Designing a minibinder against an HTH asnC-type domain-containing protein

The chemical problem at this site is that greasy and polar groups sit side by side. The target, an HTH asnC-type domain-containing protein, presents leucines, isoleucines and a phenylalanine alongside aspartate, asparagine and arginine. A binder has to cover the hydrocarbon while offering partners to any polar groups it takes out of water.

Target sequence: MSISSLDDTDRELIGLLRDNARLSIVTLAKKLRVARATVQNRIAKLERDGVIVGYTVRLRPNVDSQRIRAITCIAVEGNRATEIRRRLTGHPNVVALHTTNGRWDLVAELRTDTLEAFDTVLNELRLIDGIANTETSILLSTYKL

Starting binder, 88 residues: GKEELIAYAKSALDEAARRLEELMRKKEAGEEINEEEMRAAAKAFLAAHRYYFALIMYYAGKMSRAILMIRKREFERAYREFLEKLAQ

Here is the predicted structure of the unmutated complex.
Amino acid sequence: MSISSLDDTDRELIGLLRDNARLSIVTLAKKLRVARATVQNRIAKLERDGVIVGYTVRLRPNVDSQRIRAITCIAVEGNRATEIRRRLTGHPNVVALHTTNGRWDLVAELRTDTLEAFDTVLNELRLIDGIANTETSILLSTYKL
Amino acid sequence: GKEELIAYAKSALDEAARRLEELMRKKEAGEEINEEEMRAAAKAFLAAHRYYFALIMYYAGKMSRAILMIRKREFERAYREFLEKLAQ
Repeated sequence: MSISSLDDTDRELIGLLRDNARLSIVTLAKKLRVARATVQNRIAKLERDGVIVGYTVRLRPNVDSQRIRAITCIAVEGNRATEIRRRLTGHPNVVALHTTNGRWDLVAELRTDTLEAFDTVLNELRLIDGIANTETSILLSTYKL
Repeated sequence: GKEELIAYAKSALDEAARRLEELMRKKEAGEEINEEEMRAAAKAFLAAHRYYFALIMYYAGKMSRAILMIRKREFERAYREFLEKLAQ
């Protein structure tokens, strides 16, 4: 049930799925040099054990409905960090949230489908008691994922 | 007066937002775009948003004049740069 229990076949299977989760069982079995049933059982076990949390799709930018992406650095007052972290974790437009060091306490990745929705999210953040300061950068161009 | 300042900040915000969206759509479609103009539009959008919020909070008695003036200065610099790039 831990990552330390993964063998080399599991690790290679995960790698193949990272590159293309639509590979057929037949193709996966060939590449891994195992029986098809083995591939099916290992995928099922990885999913059951929570090693594979889910699958997703990547869309072209002009089709992707959540195309406004931004990084917001957040400084919090004293003892409010846990409450603020919990609130931000629950926010649908916060797609990633990290603690960090230095003058910033949290770094959030924001995604919205329009600049109007983004404006609303920024207003919501500014109104949270216990946030001392924010600095937001909109991600304009991406050269490496 | 205050209504004029708030309207100006809102107008600048909307203008920067429209241009940023246009440039983003062009880039997504594979068209060549002026990266410095897109950067300036994004800066102006964020600065105008911050200044507009600051005006609302200042006139509601919830923000100091000192902080408002900082946001105003930031907005004016970013918006001037945006207008310069737009005119090119």

All structures and outcomes here come from computation, and none has been measured in the lab.

The starting binder uses two helices. From helix 1, L20 and M24 rest on target L115 and I68. Along helix 2, M38, A42, F45 and L46 cover a patch that includes target F118, I138 and L140, while H49, R50 and F53 gather around target R126. Each design is made from, and compared with, the best one so far, which I call the reference. Residues belong to the binder unless marked as the target's.

1. R50W with F53E is predicted to leave binding about the same. R50 hydrogen-bonds to target N133 and the backbone of target T134, whereas tryptophan only grazes the surface. Glutamate gives up the packing of F53 on target R126 and L127. Relief of charge repulsion between R50 and target R126, or new helix 1 contacts with target L115, may offset these losses. The start remains the reference.

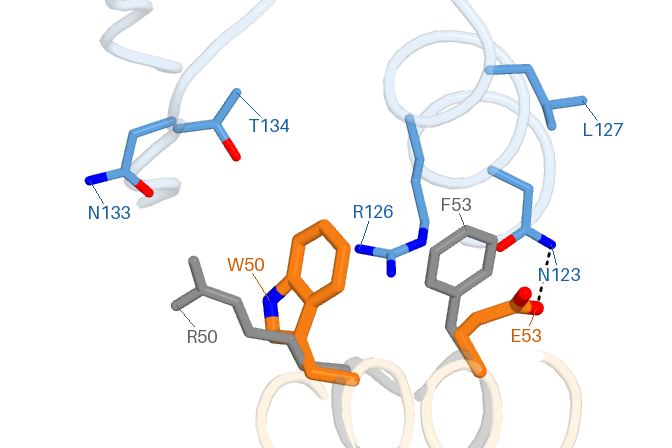
R50W and F53E near target R126, L127, N133 and T134, with old side chains in gray, new ones in orange and target residues in blue. Only one of the repeated predictions is pictured each time, with dashes for its possible hydrogen bonds; only those that persist from model to model count as bonds in the text.

2. E35Q and L46M make no real difference to predicted binding. Q35 loses the glutamate's hydrogen bond to target S141. Methionine keeps the leucine's contacts with target strand residues T136 and I138 and also reaches target L122, so position 46 seems to accept another flexible hydrophobic side chain. Neither mutation is kept.

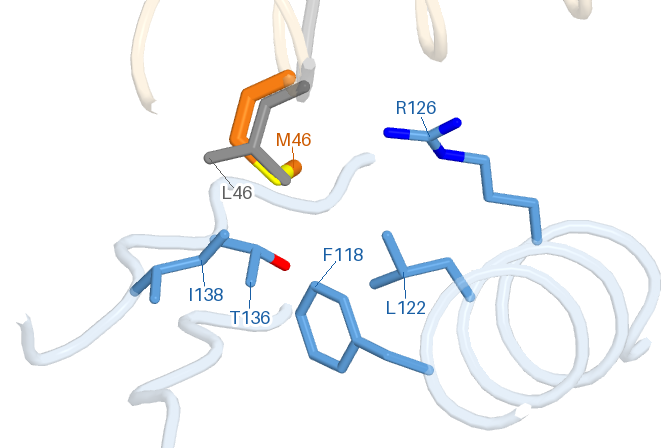
L46M beside target L122, T136 and I138.

3. Pairing E28Q with E35Q leaves modelled binding essentially unchanged, and the reference stands. Residue 28 shifts from target P61 and N62 to target Q66 and a hydrogen bond with the backbone of target D64. The bond from residue 35 to target S141 disappears again, suggesting that it is dispensable.

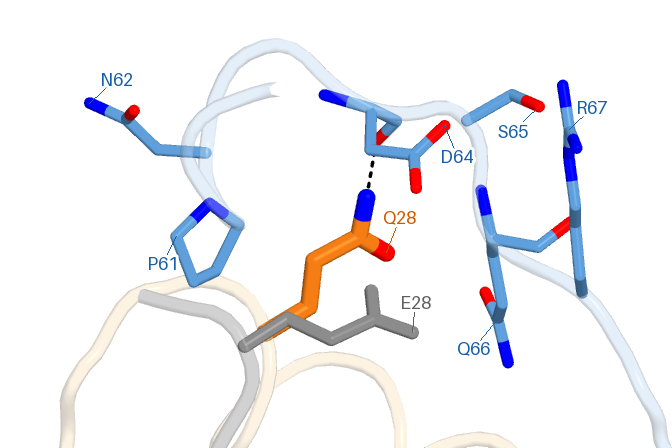
E28Q beside target P61, N62, D64 and Q66.

4. L46I with H49N is predicted to improve binding greatly. Isoleucine touches target T136 and I138, as leucine does. H49 hydrogen-bonds to target D119 and R126 but only leans on target N123, while asparagine bonds to all three side chains. Its compact amide, both donor and acceptor, plausibly suits this polar cluster on the target's helix, though the paired change cannot assign the credit. This design becomes the reference.

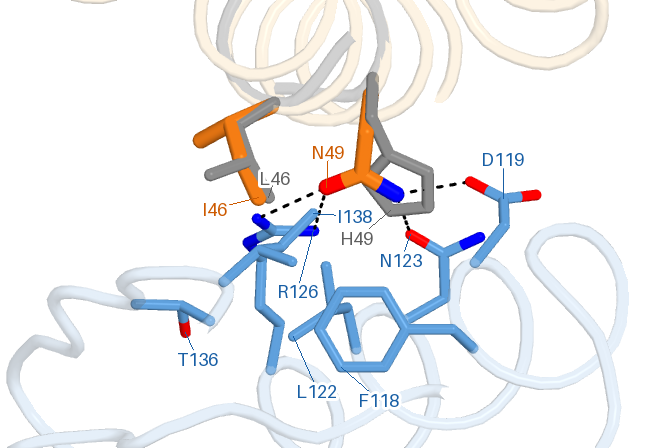
H49N and L46I with target D119, N123, R126, T136 and I138.

5. Together, L13F, L20R and E28D are predicted to impair binding severely, and all are discarded. No reliable complex emerges, so only the old contacts can guide us. L20 lies against target L115, where arginine would put a charge on hydrocarbon. The shorter D28 might also lose the reference's salt bridge to target R67, and F13 adds bulk near target D119.

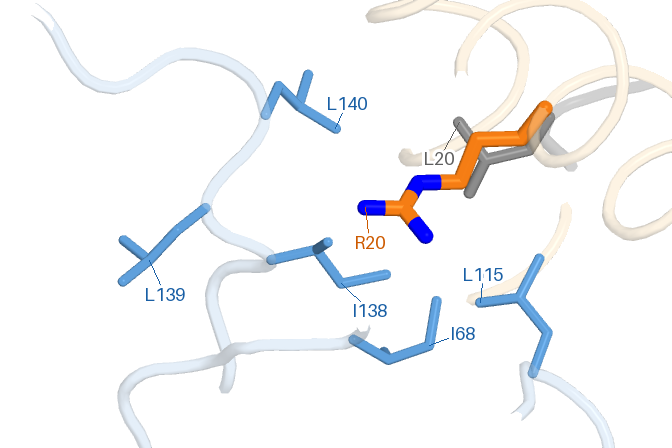
L20R, overlaid on the earlier design's pose, near target I68, L115, I138 and L140.

6. A17I plus N49Y sharply impairs predicted binding, and the binder's placement becomes uncertain. In the reference, A17 sits against target L115 and N49 bonds to target D119, N123 and R126. A tyrosine ring is unlikely to reproduce that short-range network, and isoleucine may crowd the alanine's space. The reference stays.

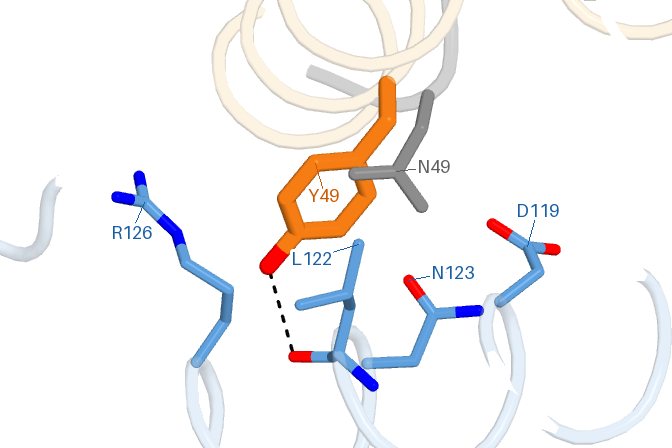
N49Y among target D119, L122, N123 and R126.

7. F45M and N49F are expected to impair binding heavily, with no trustworthy bound structure to inspect. F45 spans target L115, F118, D119 and I138, a broad surface that methionine may cover less well. Phenylalanine at 49 has no side-chain donor or acceptor for the polar cluster. Either loss could be responsible, and both mutations are dropped.

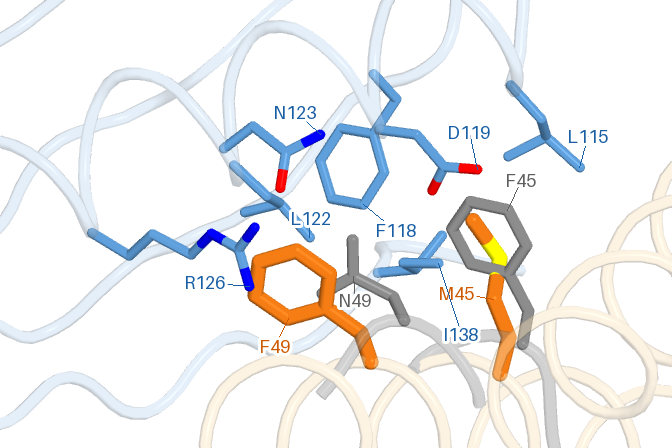
N49F and F45M with target L115, F118, D119, N123, R126 and I138.

8. With A17F and A42I, computed binding is greatly impaired, so the alanines stay. Their methyl groups contact target L115 and L140, respectively. Larger side chains could hold the helices away from the target, but the modelled complex is too uncertain to show whether either does.

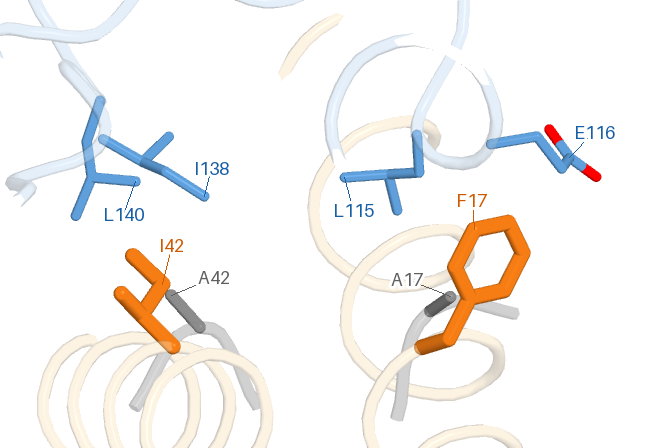
A42I and A17F near target L115, E116, I138 and L140.

9. I46L with M57Q is predicted to improve binding. The restored leucine still lies on target T136 and I138, glutamine largely withdraws from the methionine's contact with target L127, and R50 now packs against target R126. These contacts do not clearly explain the gain. They do leave N49 as the only surviving mutation from design 4, making it the likelier source of that improvement. The new reference carries L46, N49 and Q57.

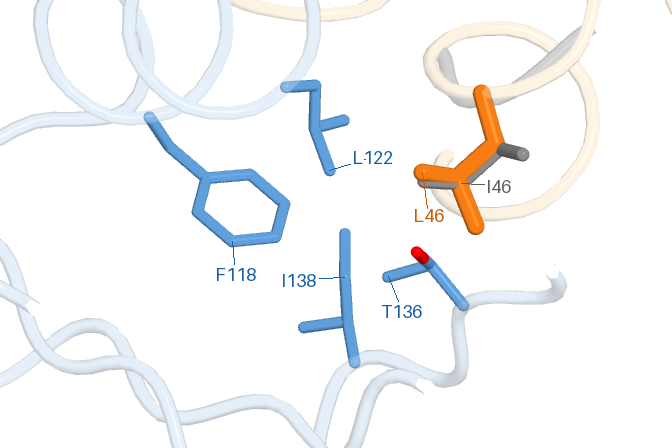
I46L beside target F118, L122, T136 and I138.

10. The combination of L46I, N49L and F53D is predicted to impair binding greatly. L49 touches target D119 and L122 but makes none of the asparagine's hydrogen bonds. Residue 46 loses target T136, and R50 loses its bonds to target N133 and T134. D53 trades packing on target N123 and L127 for a salt bridge with target R126, which apparently cannot make up for the rest. Design 9 remains the reference.

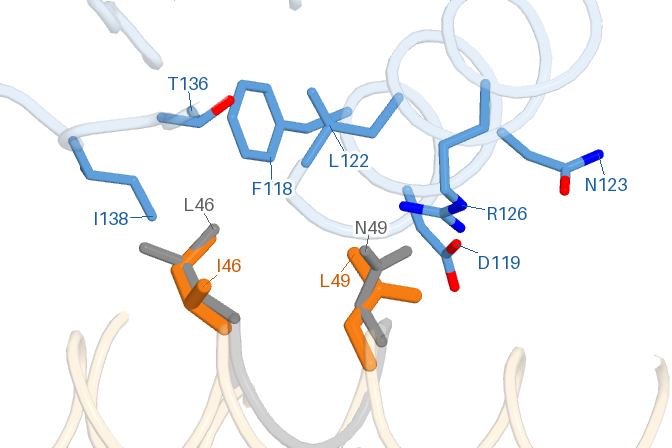
N49L and L46I with target D119, L122, N123, R126, T136 and I138.

11. F45R with L46T badly impairs modelled binding and is set aside. The binder finds no dependable position on the target. The original pair covers target L115, F118 and I138, among others, so the likely trouble is a charge introduced into a hydrophobic patch, a threonine too small and polar to cover its share, or both.

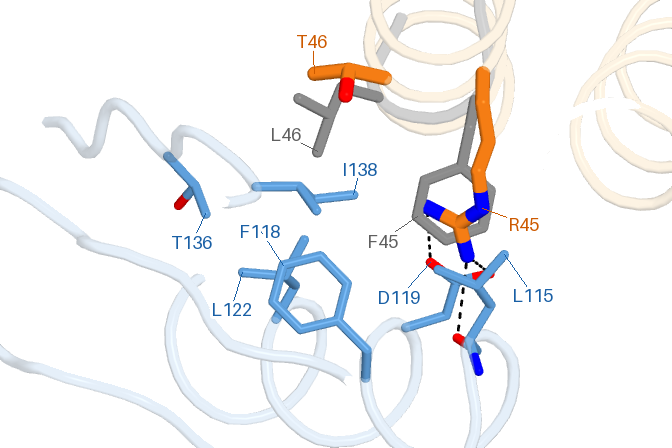
F45R and L46T facing target L115, F118, T136 and I138.

12. R25E and E35H are predicted to be roughly neutral for binding. Residue 25 only brushes target R67 before and after, so reversing its charge creates no salt bridge. Residue 35 likewise stays at the fringe, near target S141. The reference is unchanged.

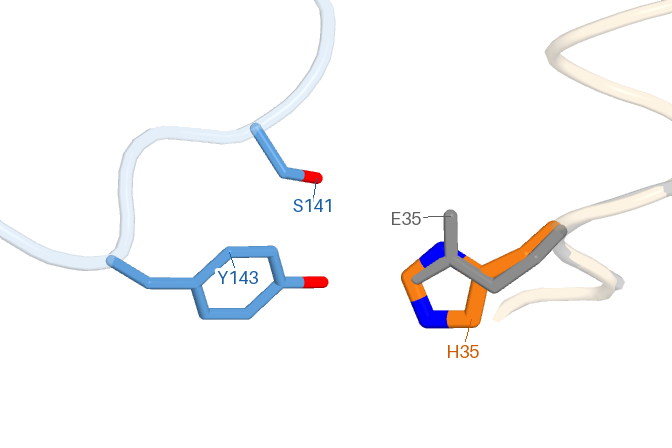
E35H near target S141 and Y143.

13. K27N, A42L and N49Q together are predicted to impair binding strongly and are not kept. The contacts offer little explanation: N27 still bonds to target S141, L42 adds target I138 to its contact with target L140, and Q49 retains the asparagine's partners. However, F45 loses touch with target D119, and R50 no longer packs on target R126. The longer side chains at 42 and 49 may nudge helix 2 out of its best fit.

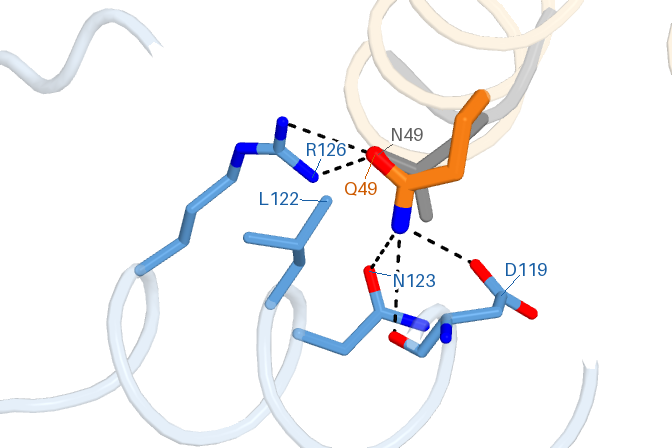
N49Q among target D119, L122, N123 and R126.

14. Predicted binding holds about level with R25Q and E28M. Residue 25 remains marginal, while methionine replaces the salt bridge from E28 to target R67 with packing against that arginine. Salt bridges at an interface's edge compete with water, which may be why this one is replaceable. Design 9 is still the reference.

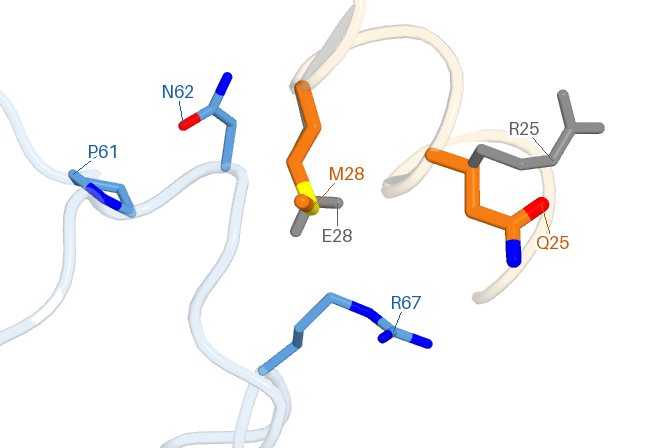
E28M and R25Q near target P61, N62 and R67.

15. L13K plus A17V has no appreciable effect on computed binding, and neither is adopted. Lysine forms a salt bridge with target D119, which leucine hardly reaches, and valine maintains the contact with target L115. Position 17 seems to tolerate modest growth, although a gain from one mutation could be hiding a cost from the other.

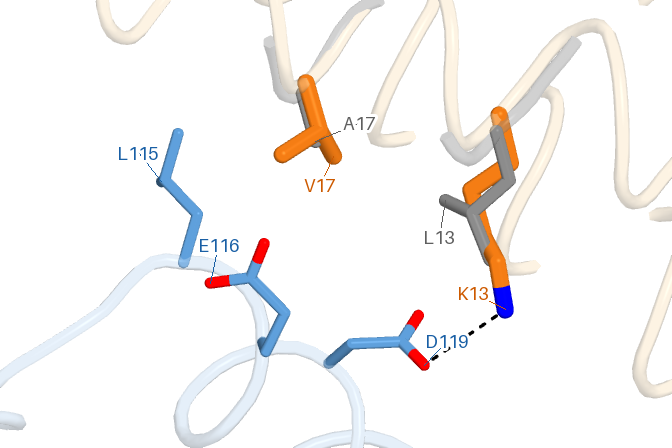
L13K and A17V beside target L115, E116 and D119.

16. M38L, Y52R and A87R are predicted to improve binding. Leucine keeps the methionine's contact with target L140 and has less flexibility to lose on binding. Neither position 52 nor position 87, on helix 3, contacts the target consistently before or after, so the arginines could act through overall charge or the binder's own structure. N49 also gains a hydrogen bond to the backbone of target D119. The contributions cannot be separated, and all three mutations pass into the new reference.

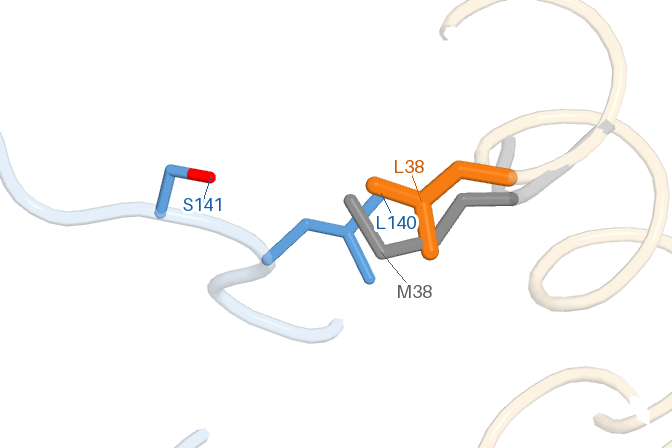
M38L beside target L140 and S141.

17. L38V with N49H impairs predicted binding, so the reference stands. Valine still reaches target L140. Histidine bonds to the side chains of target D119 and R126 but loses the bonds to target N123 and the backbone of target D119, while R50 lets go of target N133. This agrees with design 4 in suggesting that asparagine fits better than histidine, though the shorter valine may share the blame.

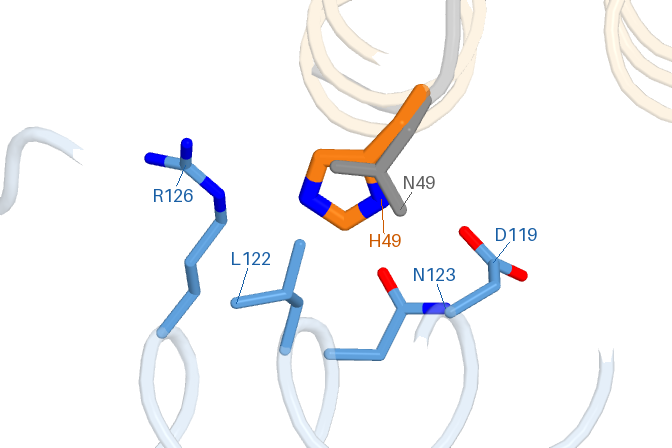
N49H among target D119, L122, N123 and R126.

18. A17F and E21F are predicted to impair binding by a wide margin, and both are rejected. F17 touches target L115, but L20 no longer does. F21 lies on target Q66, and the salt bridges from both E21 and E28 to target R67 are gone. The rings appear to disturb how helix 1 sits, consistent with the other designs that put a large residue at 17.

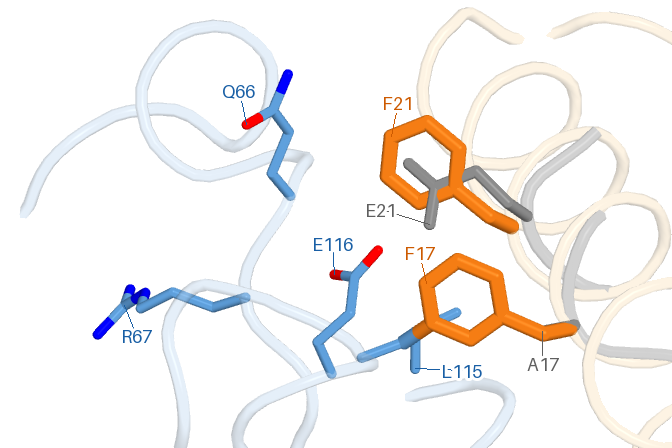
E21F and A17F near target Q66, R67, L115 and E116.

19. L38M with N49S leaves expected binding about where it is. Methionine again covers target L140. Serine bonds to target D119 and R126, and its backbone also bonds to that arginine, although the contacts with target L122 and N123 lapse. A small polar side chain thus seems able to do much of the asparagine's job. The reference is retained.

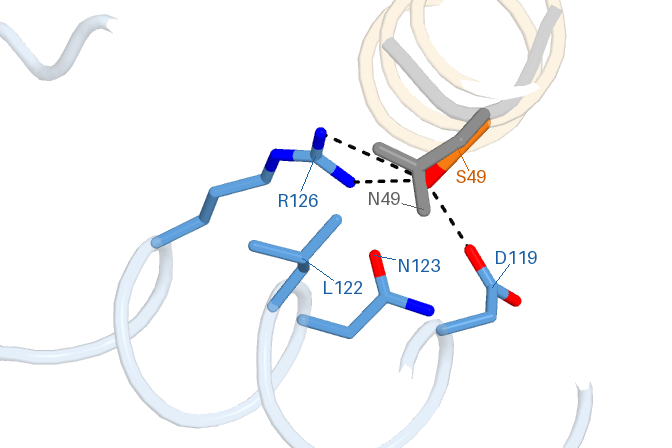
N49S among target D119, L122, N123 and R126.

The best design overall is design 16, which differs from the start by M38L, H49N, Y52R, M57Q and A87R. It is predicted to bind far better than the starting binder, and its interface is modelled with confidence.

Final sequence: GKEELIAYAKSALDEAARRLEELMRKKEAGEEINEEELRAAAKAFLAANRYRFALIQYYAGKMSRAILMIRKREFERAYREFLEKLRQ

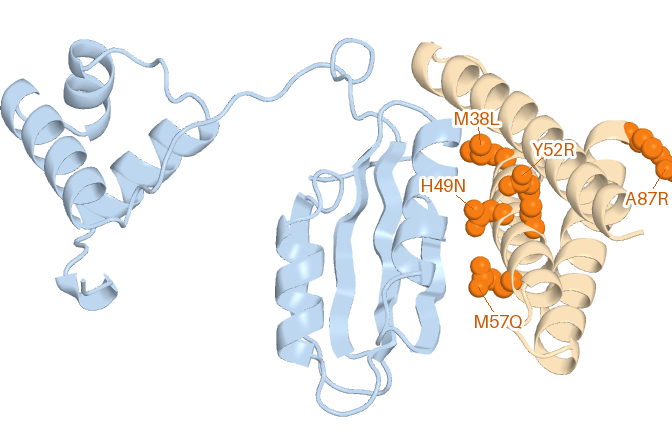
The whole final complex, with the target in pale blue, the binder in pale orange and the side chains that differ from the start as orange spheres.

For this target, the predictions most consistently favor a compact, hydrogen-bonding residue at binder position 49, facing target D119, N123 and R126. Asparagine is the choice in the best design, and serine appears comparable. Designs with histidine fare worse, and those with glutamine, leucine, phenylalanine or tyrosine far worse. Each carries other mutations too, so the case rests on the repeated pattern.

Next to that polar center, the predictions favor a hydrophobic surface: F45 across target L115, F118 and I138, leucine or a similar side chain at 46 on target T136 and I138, and leucine or methionine at 38 on target L140. L20 and M24 extend it over target L115 and I68. Small residues suit the close approaches, with alanine at 42 and alanine or valine at 17.

Around the edge, the best design pairs E21 and E28 with target R67, K27 with target S141, R50 with target N133 and T134, and F53 with target N123, R126 and L127. Some of these contacts can be exchanged at little predicted cost, and positions 25 and 35 look permissive. What the predictions argue against is charge at 20 or 45, bulk at 17 or 42, and a long or greasy side chain at 49, even when the change seems to add a contact.